# Nanobody substitutions against a Streptomycetaceae anti-anti-sigma factor

Target, an anti-anti-sigma factor from Streptomycetaceae: MTALPSPLLTVTAEEGPGWVRLRLTGDLDYDTSSELVARAMEQLAARPGLDELYLDCAGLEMCDSMGVSALLQVHRDTAARRVRLHVEEAPPFLDRIMRITGIDHLFARQEQKDRRPARGAGEEGPSDPHPSPTS

Starting nanobody, numbered sequentially along the chain: QVQLVESGGGLVQAGDSLRLSCAASGLTSSLFAAGWFRQAPGREREFVASINVEANEKYGTDSVKGRFAISRDNAKNTMYLQMNSLKPEDTAVYYCAALFTDDGGGLQDYWGQGTQVTVSS

The two are predicted to dock like this:
């Protein structure tokens, strides 16, 4: 008899002036992706004046294709509200996935101890798509 | 197994255009995302542009914004990078990479061997 079922995703919130941090522990997959999206939306709805949302991924054990889709949905929801989205402490597997998908450029990436004025690396999401070279 | 093969590189002059192709073979069930990376001599490989198929979203690094465009042709299992207004600093080996969904929803990455782009001033 094992003590507990398979790992779930735990999302805990920490807040400060103009920012919220969601700490992720466990698996971000088909069964848990909606929880992340729902929890991010709760924070955005509760704080219309939010500037920054941080996803602390240090405890993330796994991320599948549904997990990537959830991260993209959180990005879309934060962008719609002009909230800057940060990914912190991404494990190596998540770094690789984010790099190949190109979503790495959608998030600010910063060291743990500087949890305030993180800003995007000058990257824009889909909302700045006017590359119209005519050469 | 899945293989990615880049083509379309070459030597051009500043201001010219090139189109790179990334052809996939070895068929898998679904492409989740694909992108282009580049590596100049003595530098680390850097992200250039990508497309997320499920979200229908495209991304590009700032230095190529407005000049490079990524696209795909599902019928040919081919991704393209249109590079316009090329600059000498775009000189690099260009690699394509792709994430495919496996049976359990997990993601498997594949990389091409690269194609050289050289832009003379």
């Amino acid at each position: 008899m094992t003590a507990l079922p398979s790992p779930l995703l735990t999302v805990t919130a920490e807040e400060g002036p103009g920012w919220v941090r969601l700490r992720l522990t466990g698996d971000l997959d088909y069964d848990t992706s909606s929880e992340l999206v729902a929890r991010a939306m709760e924070q955005l709805a509760a704080r219309p004046g939010l500037d920054e949302l941080y996803l602390d991924c240090a405890g993330l054990e796994m991320c599948d294709s549904m997990g990537v889709s959830a991260l993209l949905q959180v990005h879309r929801d934060t962008a719609a509200r002009r909230v800057r989205l940060h990914v912190e402490e991404a494990p190596p597997f998540l770094d690789r996935i984010m790099r190949i998908t190109g979503i790495d450029h959608l998030f600010a990436r910063q060291e743990q101890k500087d949890r305030r004025p993180a800003r995007g690396a000058g990257e824009e999401g889909p909302s700045d798509p006017h590359p119209s070279p005519t050469s | 197994q899945v293989q990615l093969v880049e083509s379309g590189g070459g030597l051009v002059q500043a201001g010219d255009s090139l189109r790179l192709s990334c052809a996939a073979s070895g068929l898998t069930s679904s492409l989740f995302a694909a992108g282009w990376f580049r590596q100049a001599p003595g530098r680390e490989r850097e992200f250039v542009a990508s497309i997320n198929v499920e979200a229908n979203e495209k991304y590009g690094t700032d230095s190529v914004k407005g000049r490079f465009a990524i696209s795909r042709d599902n019928a040919k299992n081919t991704m393209y990078l249109q590079m316009n207004s090329l600059k000498p600093e775009d000189t690099a080996v260009y690699y394509c990479a792709a994430l495919f969904t496996d049976d359990g929803g997990g993601l498997q990455d594949y990389w091409g061997q690269g194609t050289q782009v050289t832009v003379s001033s």

All structures and binding effects described here were computed, and none was measured.

## Trial 1: A34→P/T101→S

With A34→P in CDR1 and T101→S in CDR3, computed binding went down. The original residues only brushed target I100 and S65, respectively, and neither replacement held a contact. Binder F37 also lost target R99, and binder F47 lost target H105. Proline may have distorted the strand leading to F37. The starting design remained the incumbent.

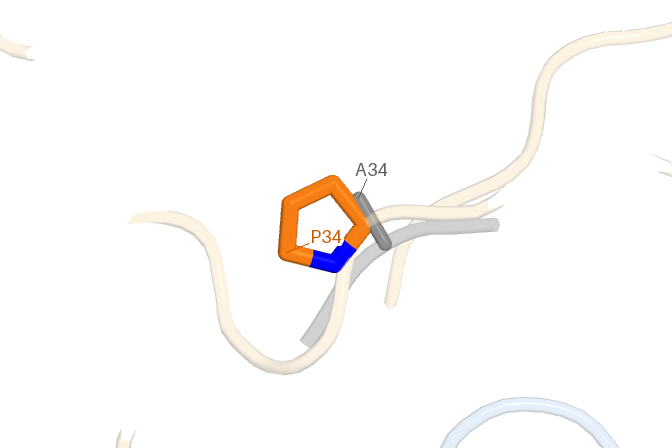
A34→P, with the old side chain in gray and the new in orange; target residues, blue in other close-ups, were too distant to draw. The close-ups each come from a single predicted structure, whose polar contacts are dashed; the description keeps to bonds found in a majority of the models.

## Trial 2: F32→T/L99→F

Combining F32→T in CDR1 with L99→F in CDR3 gave a far poorer predicted binder. In the incumbent, F32 lay against target S65, V68 and T101, and binder L99 against target I97 and I100. The variant could not be placed reliably, so I could only infer that one hydrophobic contact had been underfilled, the other crowded, or both.

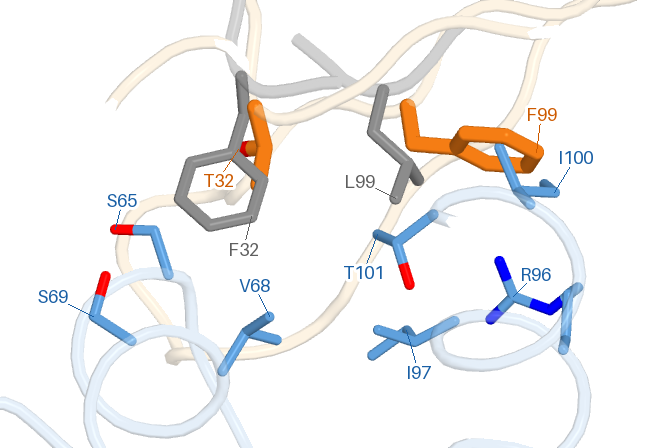
F32→T/L99→F superposed on the incumbent's pose, with target residues including V68, I97, I100 and T101.

## Trial 3: F32→L/S50→L

Computed binding fell sharply with F32→L/S50→L, and the binding mode became uncertain. S50, in CDR2, had hydrogen-bonded to the backbone of target T101, which a leucine side chain cannot do. Leucine at binder position 32 stayed hydrophobic but lacked the ring's broad face. Either loss could have mattered.

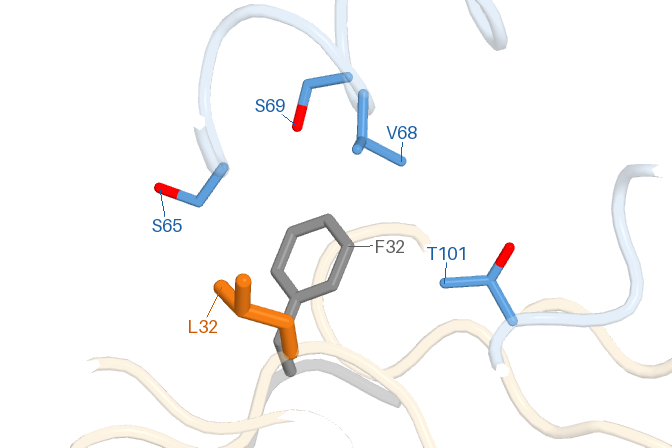
F32→L superposed on the incumbent's pose, beside target S65, V68, S69 and T101.

## Trial 4: F32→L/D109→G

F32→L/D109→G was a far poorer predicted binder, with no trustworthy placement. D109, in CDR3, had formed a salt bridge with target R96 and rested against target I100. Glycine left no side chain for either job, although the recurrence of F32→L prevented blaming the missing charge alone.

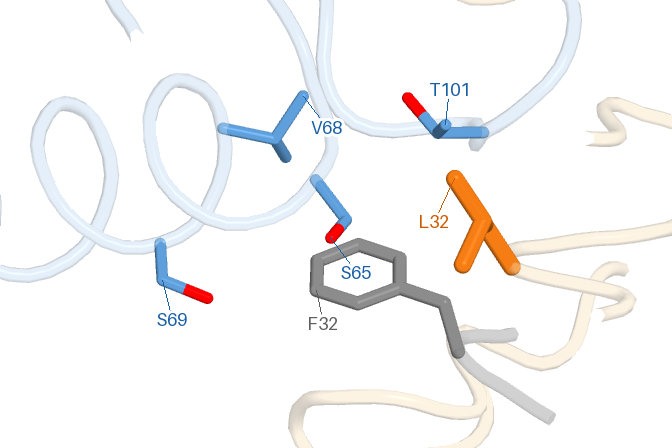
F32→L with target S65, V68, S69 and T101.

## Trial 5: S50→G/T101→L

The modelled interface deteriorated with S50→G/T101→L. Glycine removed the hydroxyl that had bonded to the target backbone, while leucine added bulk where binder T101 had only grazed target S65. Losing the hydrogen bond was a plausible cause, but the variant's geometry was too uncertain to tell.

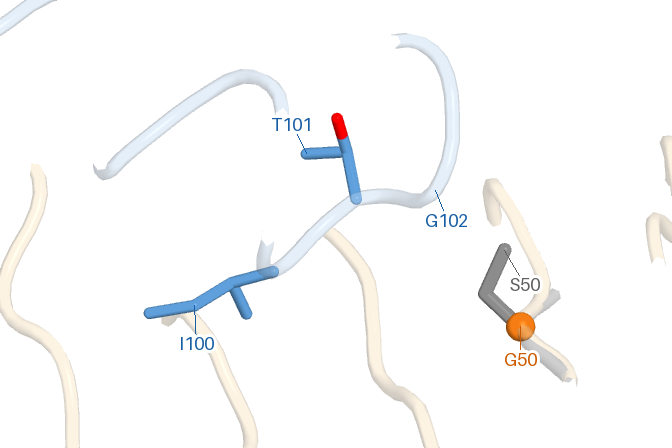
S50→G superposed on the incumbent's pose, near target I100, T101 and G102.

## Trial 6: A55→L/D109→E

A55→L/D109→E was a better predicted binder and became the incumbent. In CDR2, A55 had scarcely reached target L72 and R76, whereas leucine settled against L72, a natural hydrophobic partner. Binder E109 preserved the salt bridge to target R96 and the contact with I100. The nanobody also shifted, bringing its Y59 against target G102. Better hydrophobic coverage or the longer acid's reach could have explained the gain.

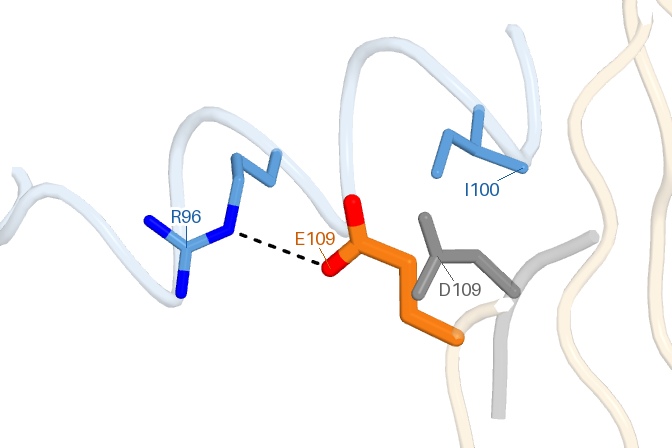
D109→E with target R96 and I100.

## Trial 7: S30→T/G106→R

Computed binding was essentially unchanged by S30→T in CDR1 and G106→R in CDR3, so the incumbent stayed. Binder position 30 made no persistent contact in either form. G106 had skimmed target D64, but arginine found no lasting partner, despite the opposite charge nearby.

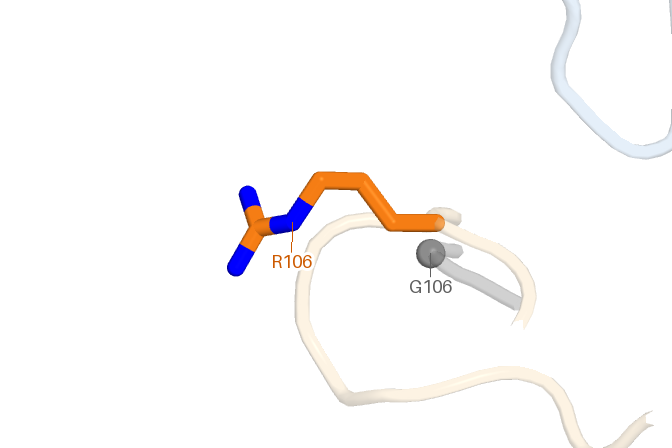
G106→R, with no target residue near enough to draw.

## Trial 8: F32→Q/G106→R

F32→Q/G106→R lowered computed binding. Glutamine hydrogen-bonded to target S65 but gave up the ring's contacts with V68 and T101, while arginine merely grazed target E61 and M62. The nanobody moved, gaining contacts through CDR2 but losing those from its G105 backbone and L107 to target S65. Since G106→R had been tolerated in trial 7, the missing ring was the likelier cause.

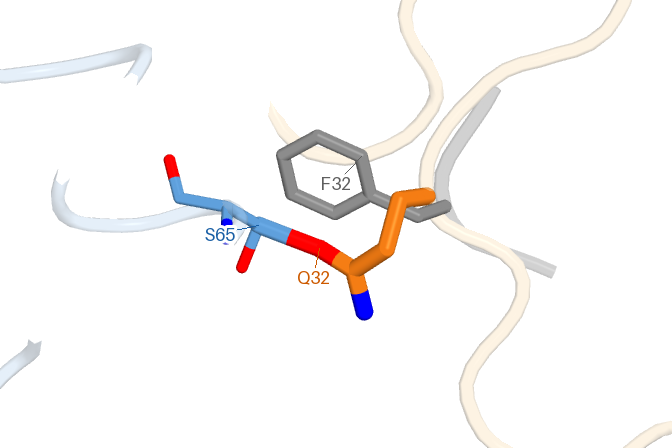
F32→Q beside target S65.

## Trial 9: S29→G/S30→T

The modelled interface neither improved nor deteriorated with S29→G/S30→T, and the pair was not kept. These CDR1 positions had no stable contact with the target before or after, which probably explained their tolerance.

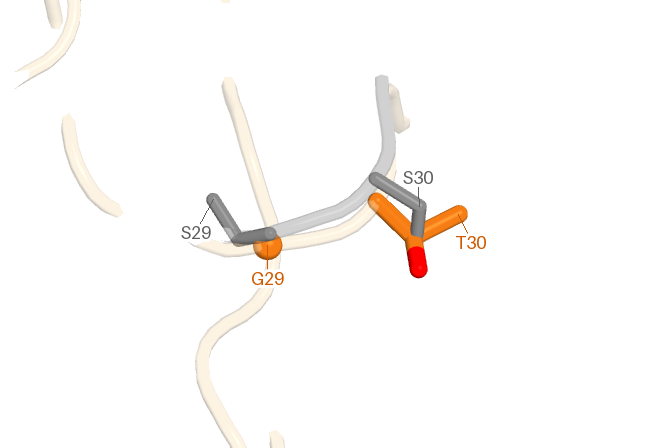
S29→G/S30→T, with no target residue within drawing range.

## Trial 10: L55→M/Y59→R

Computed binding went up with L55→M/Y59→R, and both CDR2 substitutions were carried forward. Methionine lay against target L72, as leucine had. Arginine retained tyrosine's contact with target G102 and also reached H105, lying alongside it and forming a hydrogen bond. A long, flexible donor seemed to suit that spot, though methionine may have contributed too.

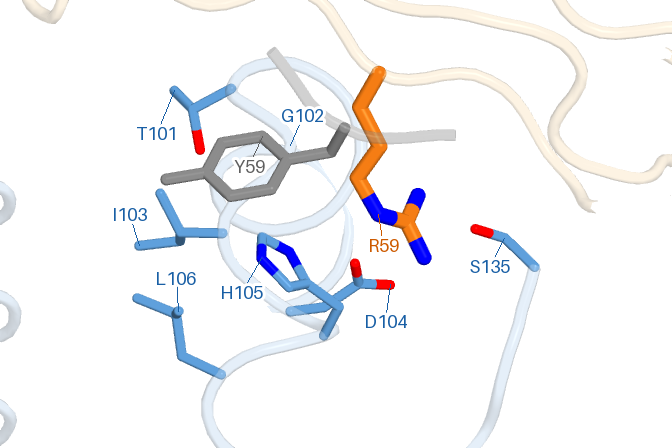
Y59→R with target residues T101 through L106 and S135.

## Trial 11: R59→Y/G105→F

R59→Y/G105→F was about as good a predicted binder as the incumbent, which stood. In a shifted pose, tyrosine touched target H105 but lost the hydrogen bond and the G102 contact. In CDR3, F105 kept glycine's backbone hydrogen bonds to target S65 and added contacts with target Y30, D64 and M66. A gain there may have offset a loss in CDR2.

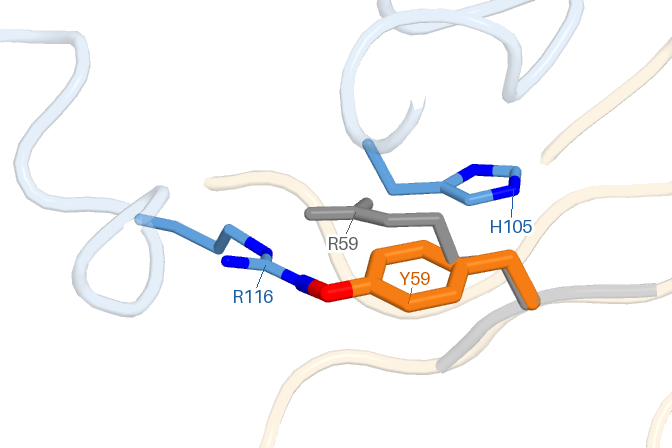
R59→Y with target H105 and R116.

## Trial 12: F32→Y/K58→T

With F32→Y/K58→T the modelled interface improved, giving a new incumbent. Tyrosine covered target S65, V68 and T101 just as phenylalanine had, and CDR2 position 58 held no contact as either lysine or threonine. The contacts did not explain the gain.

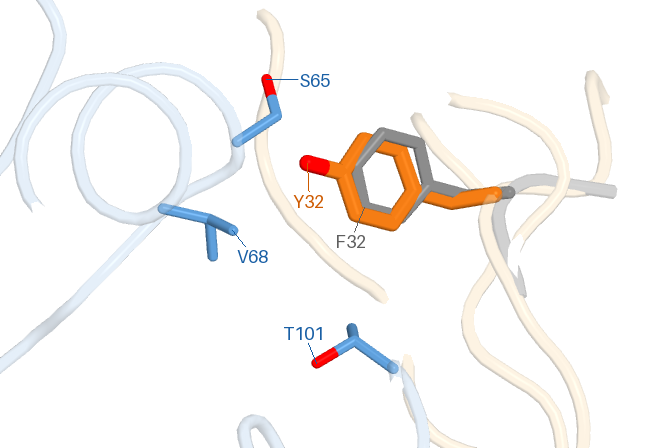
F32→Y with target S65, V68 and T101.

## Trial 13: I51→F/A98→I

I51→F in CDR2 and A98→I in CDR3 made a poorer predicted binder. Both positions remained at the fringe of target I100, and binder E54 even gained a hydrogen bond to target S69. The contacts offered no explanation; the larger side chains may have strained the nanobody's own packing.

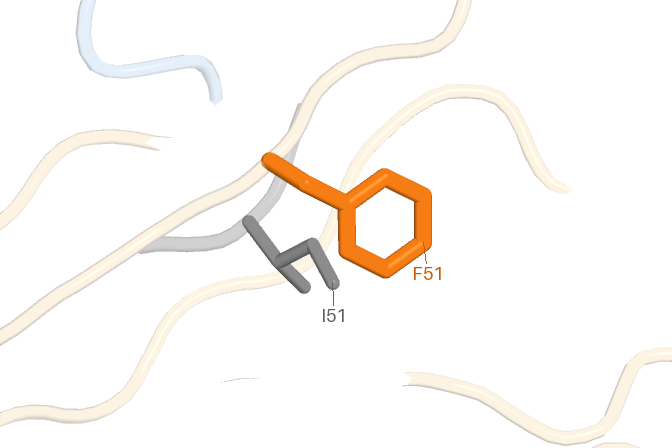
I51→F, with no target residue close enough to show.

## Trial 14: I51→P/E109→D

Computed binding dropped with I51→P/E109→D. Proline lost the marginal contact with target I100, and aspartate kept the salt bridge to target R96 without nestling against R96 or I100. The pose changed: binder F47 and S50 gained contacts around target T101, but binder Y32 left its entire patch. Proline may have disturbed the strand leading into CDR2, with the shorter acid adding to the cost.

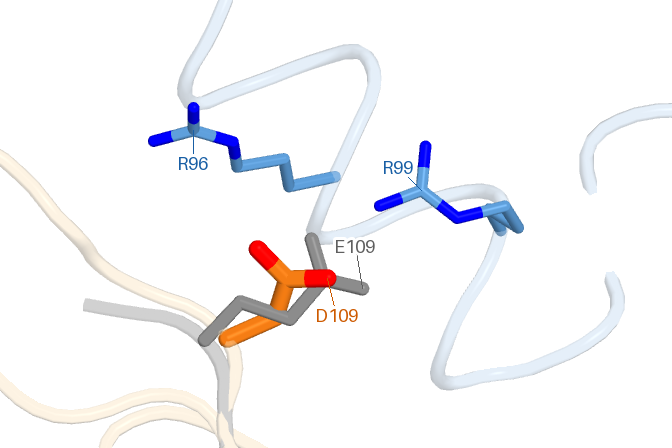
E109→D with target R96 and R99.

## Trial 15: A33→G/E109→Y

The modelled interface deteriorated severely with A33→G/E109→Y. In CDR1, A33 had fitted against target I100 and T101, which glycine hardly reached. Tyrosine still contacted target R96 and I100, but replaced the salt bridge with a hydrogen bond. New contacts from binder E54 and L99 did not compensate. The lost charge, the lost methyl group or a looser CDR1 could each have contributed.

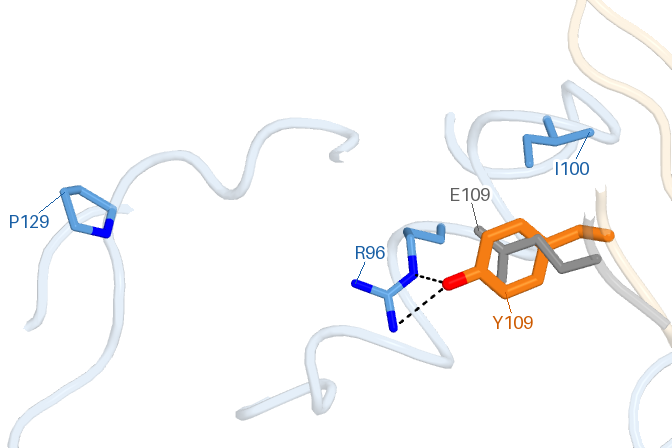
E109→Y with target R96, I100 and P129.

## Trial 16: Y32→F/E109→D

Restoring two starting residues, Y32→F/E109→D, sent computed binding down. Phenylalanine kept the same target partners, while aspartate held target R96 but lost I100. Binder N52 lost its packing against target T101, and binder F47 gained target G102. As in trial 14, glutamate's extra methylene appeared useful, though its effect could not be separated from that of the tyrosine hydroxyl.

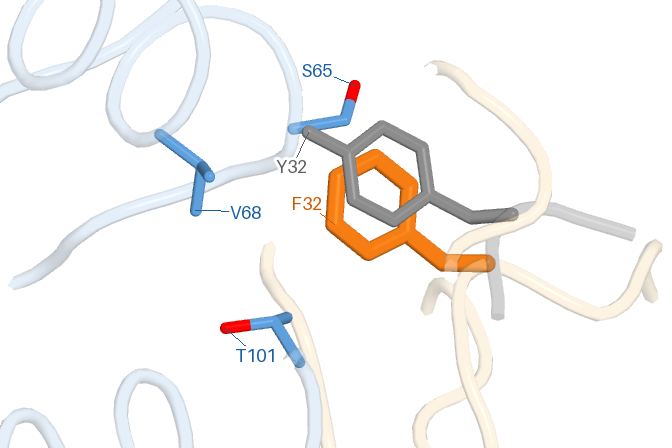
Y32→F with target S65, V68 and T101.

## Trial 17: A34→Y/L99→G

A34→Y/L99→G produced a far poorer predicted binder, leaving the incumbent in place. Glycine removed the side chain that had covered target I97 and I100, and tyrosine put a large ring where alanine had only brushed I100. With no dependable model of the complex, a cavity or a clash remained conjecture.

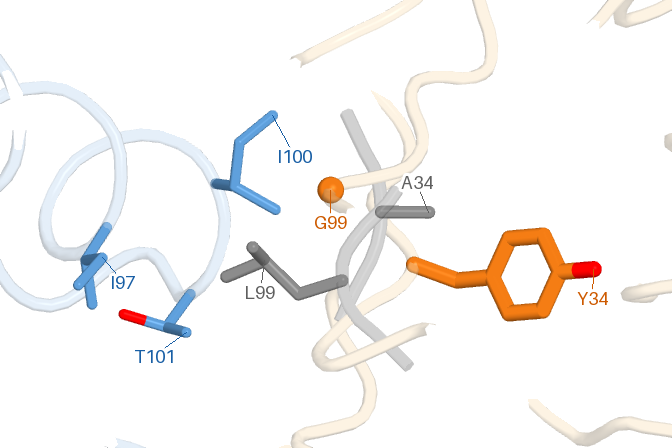
A34→Y/L99→G with target I97, I100 and T101.

## The final design and what the target wants

The best design came from trial 12 and carried F32→Y/A55→M/K58→T/Y59→R/D109→E. It was a far better predicted binder than the start, although its interface was modelled with only moderate confidence.

Final sequence: QVQLVESGGGLVQAGDSLRLSCAASGLTSSLYAAGWFRQAPGREREFVASINVEMNETRGTDSVKGRFAISRDNAKNTMYLQMNSLKPEDTAVYYCAALFTDDGGGLQEYWGQGTQVTVSS

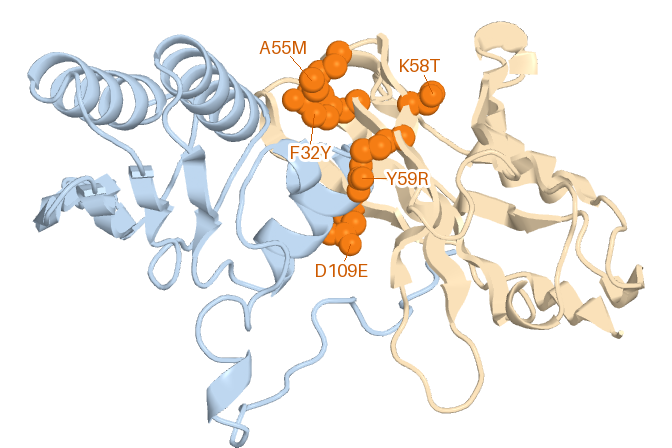
The final complex, with the target in pale blue, the binder in pale orange and side chains that differ from the start as orange spheres.

The predictions favored a snug hydrophobic cover over the target's helical I97, I100 and T101, supplied by the binder's small A33 and A97, aromatic F37, and aliphatic L99 and L107. They also favored an aromatic ring at binder position 32, spanning target S65, V68 and T101, and an acid at binder position 109, apparently best as glutamate, paired with target R96.

Around that core, the better models had leucine or methionine at binder position 55 against target L72, and arginine at binder position 59 reaching target H105. Hydrogen bonds joined binder N52 to the backbone of target T101, and the backbone of binder G105 to target S65.

The predictions disfavored binders that lost the ring at 32 or the charge at 109, replaced A33, S50 or L99, or put proline or bulkier residues at 34 or 51. Because substitutions always came in pairs, each single-position preference remained an inference.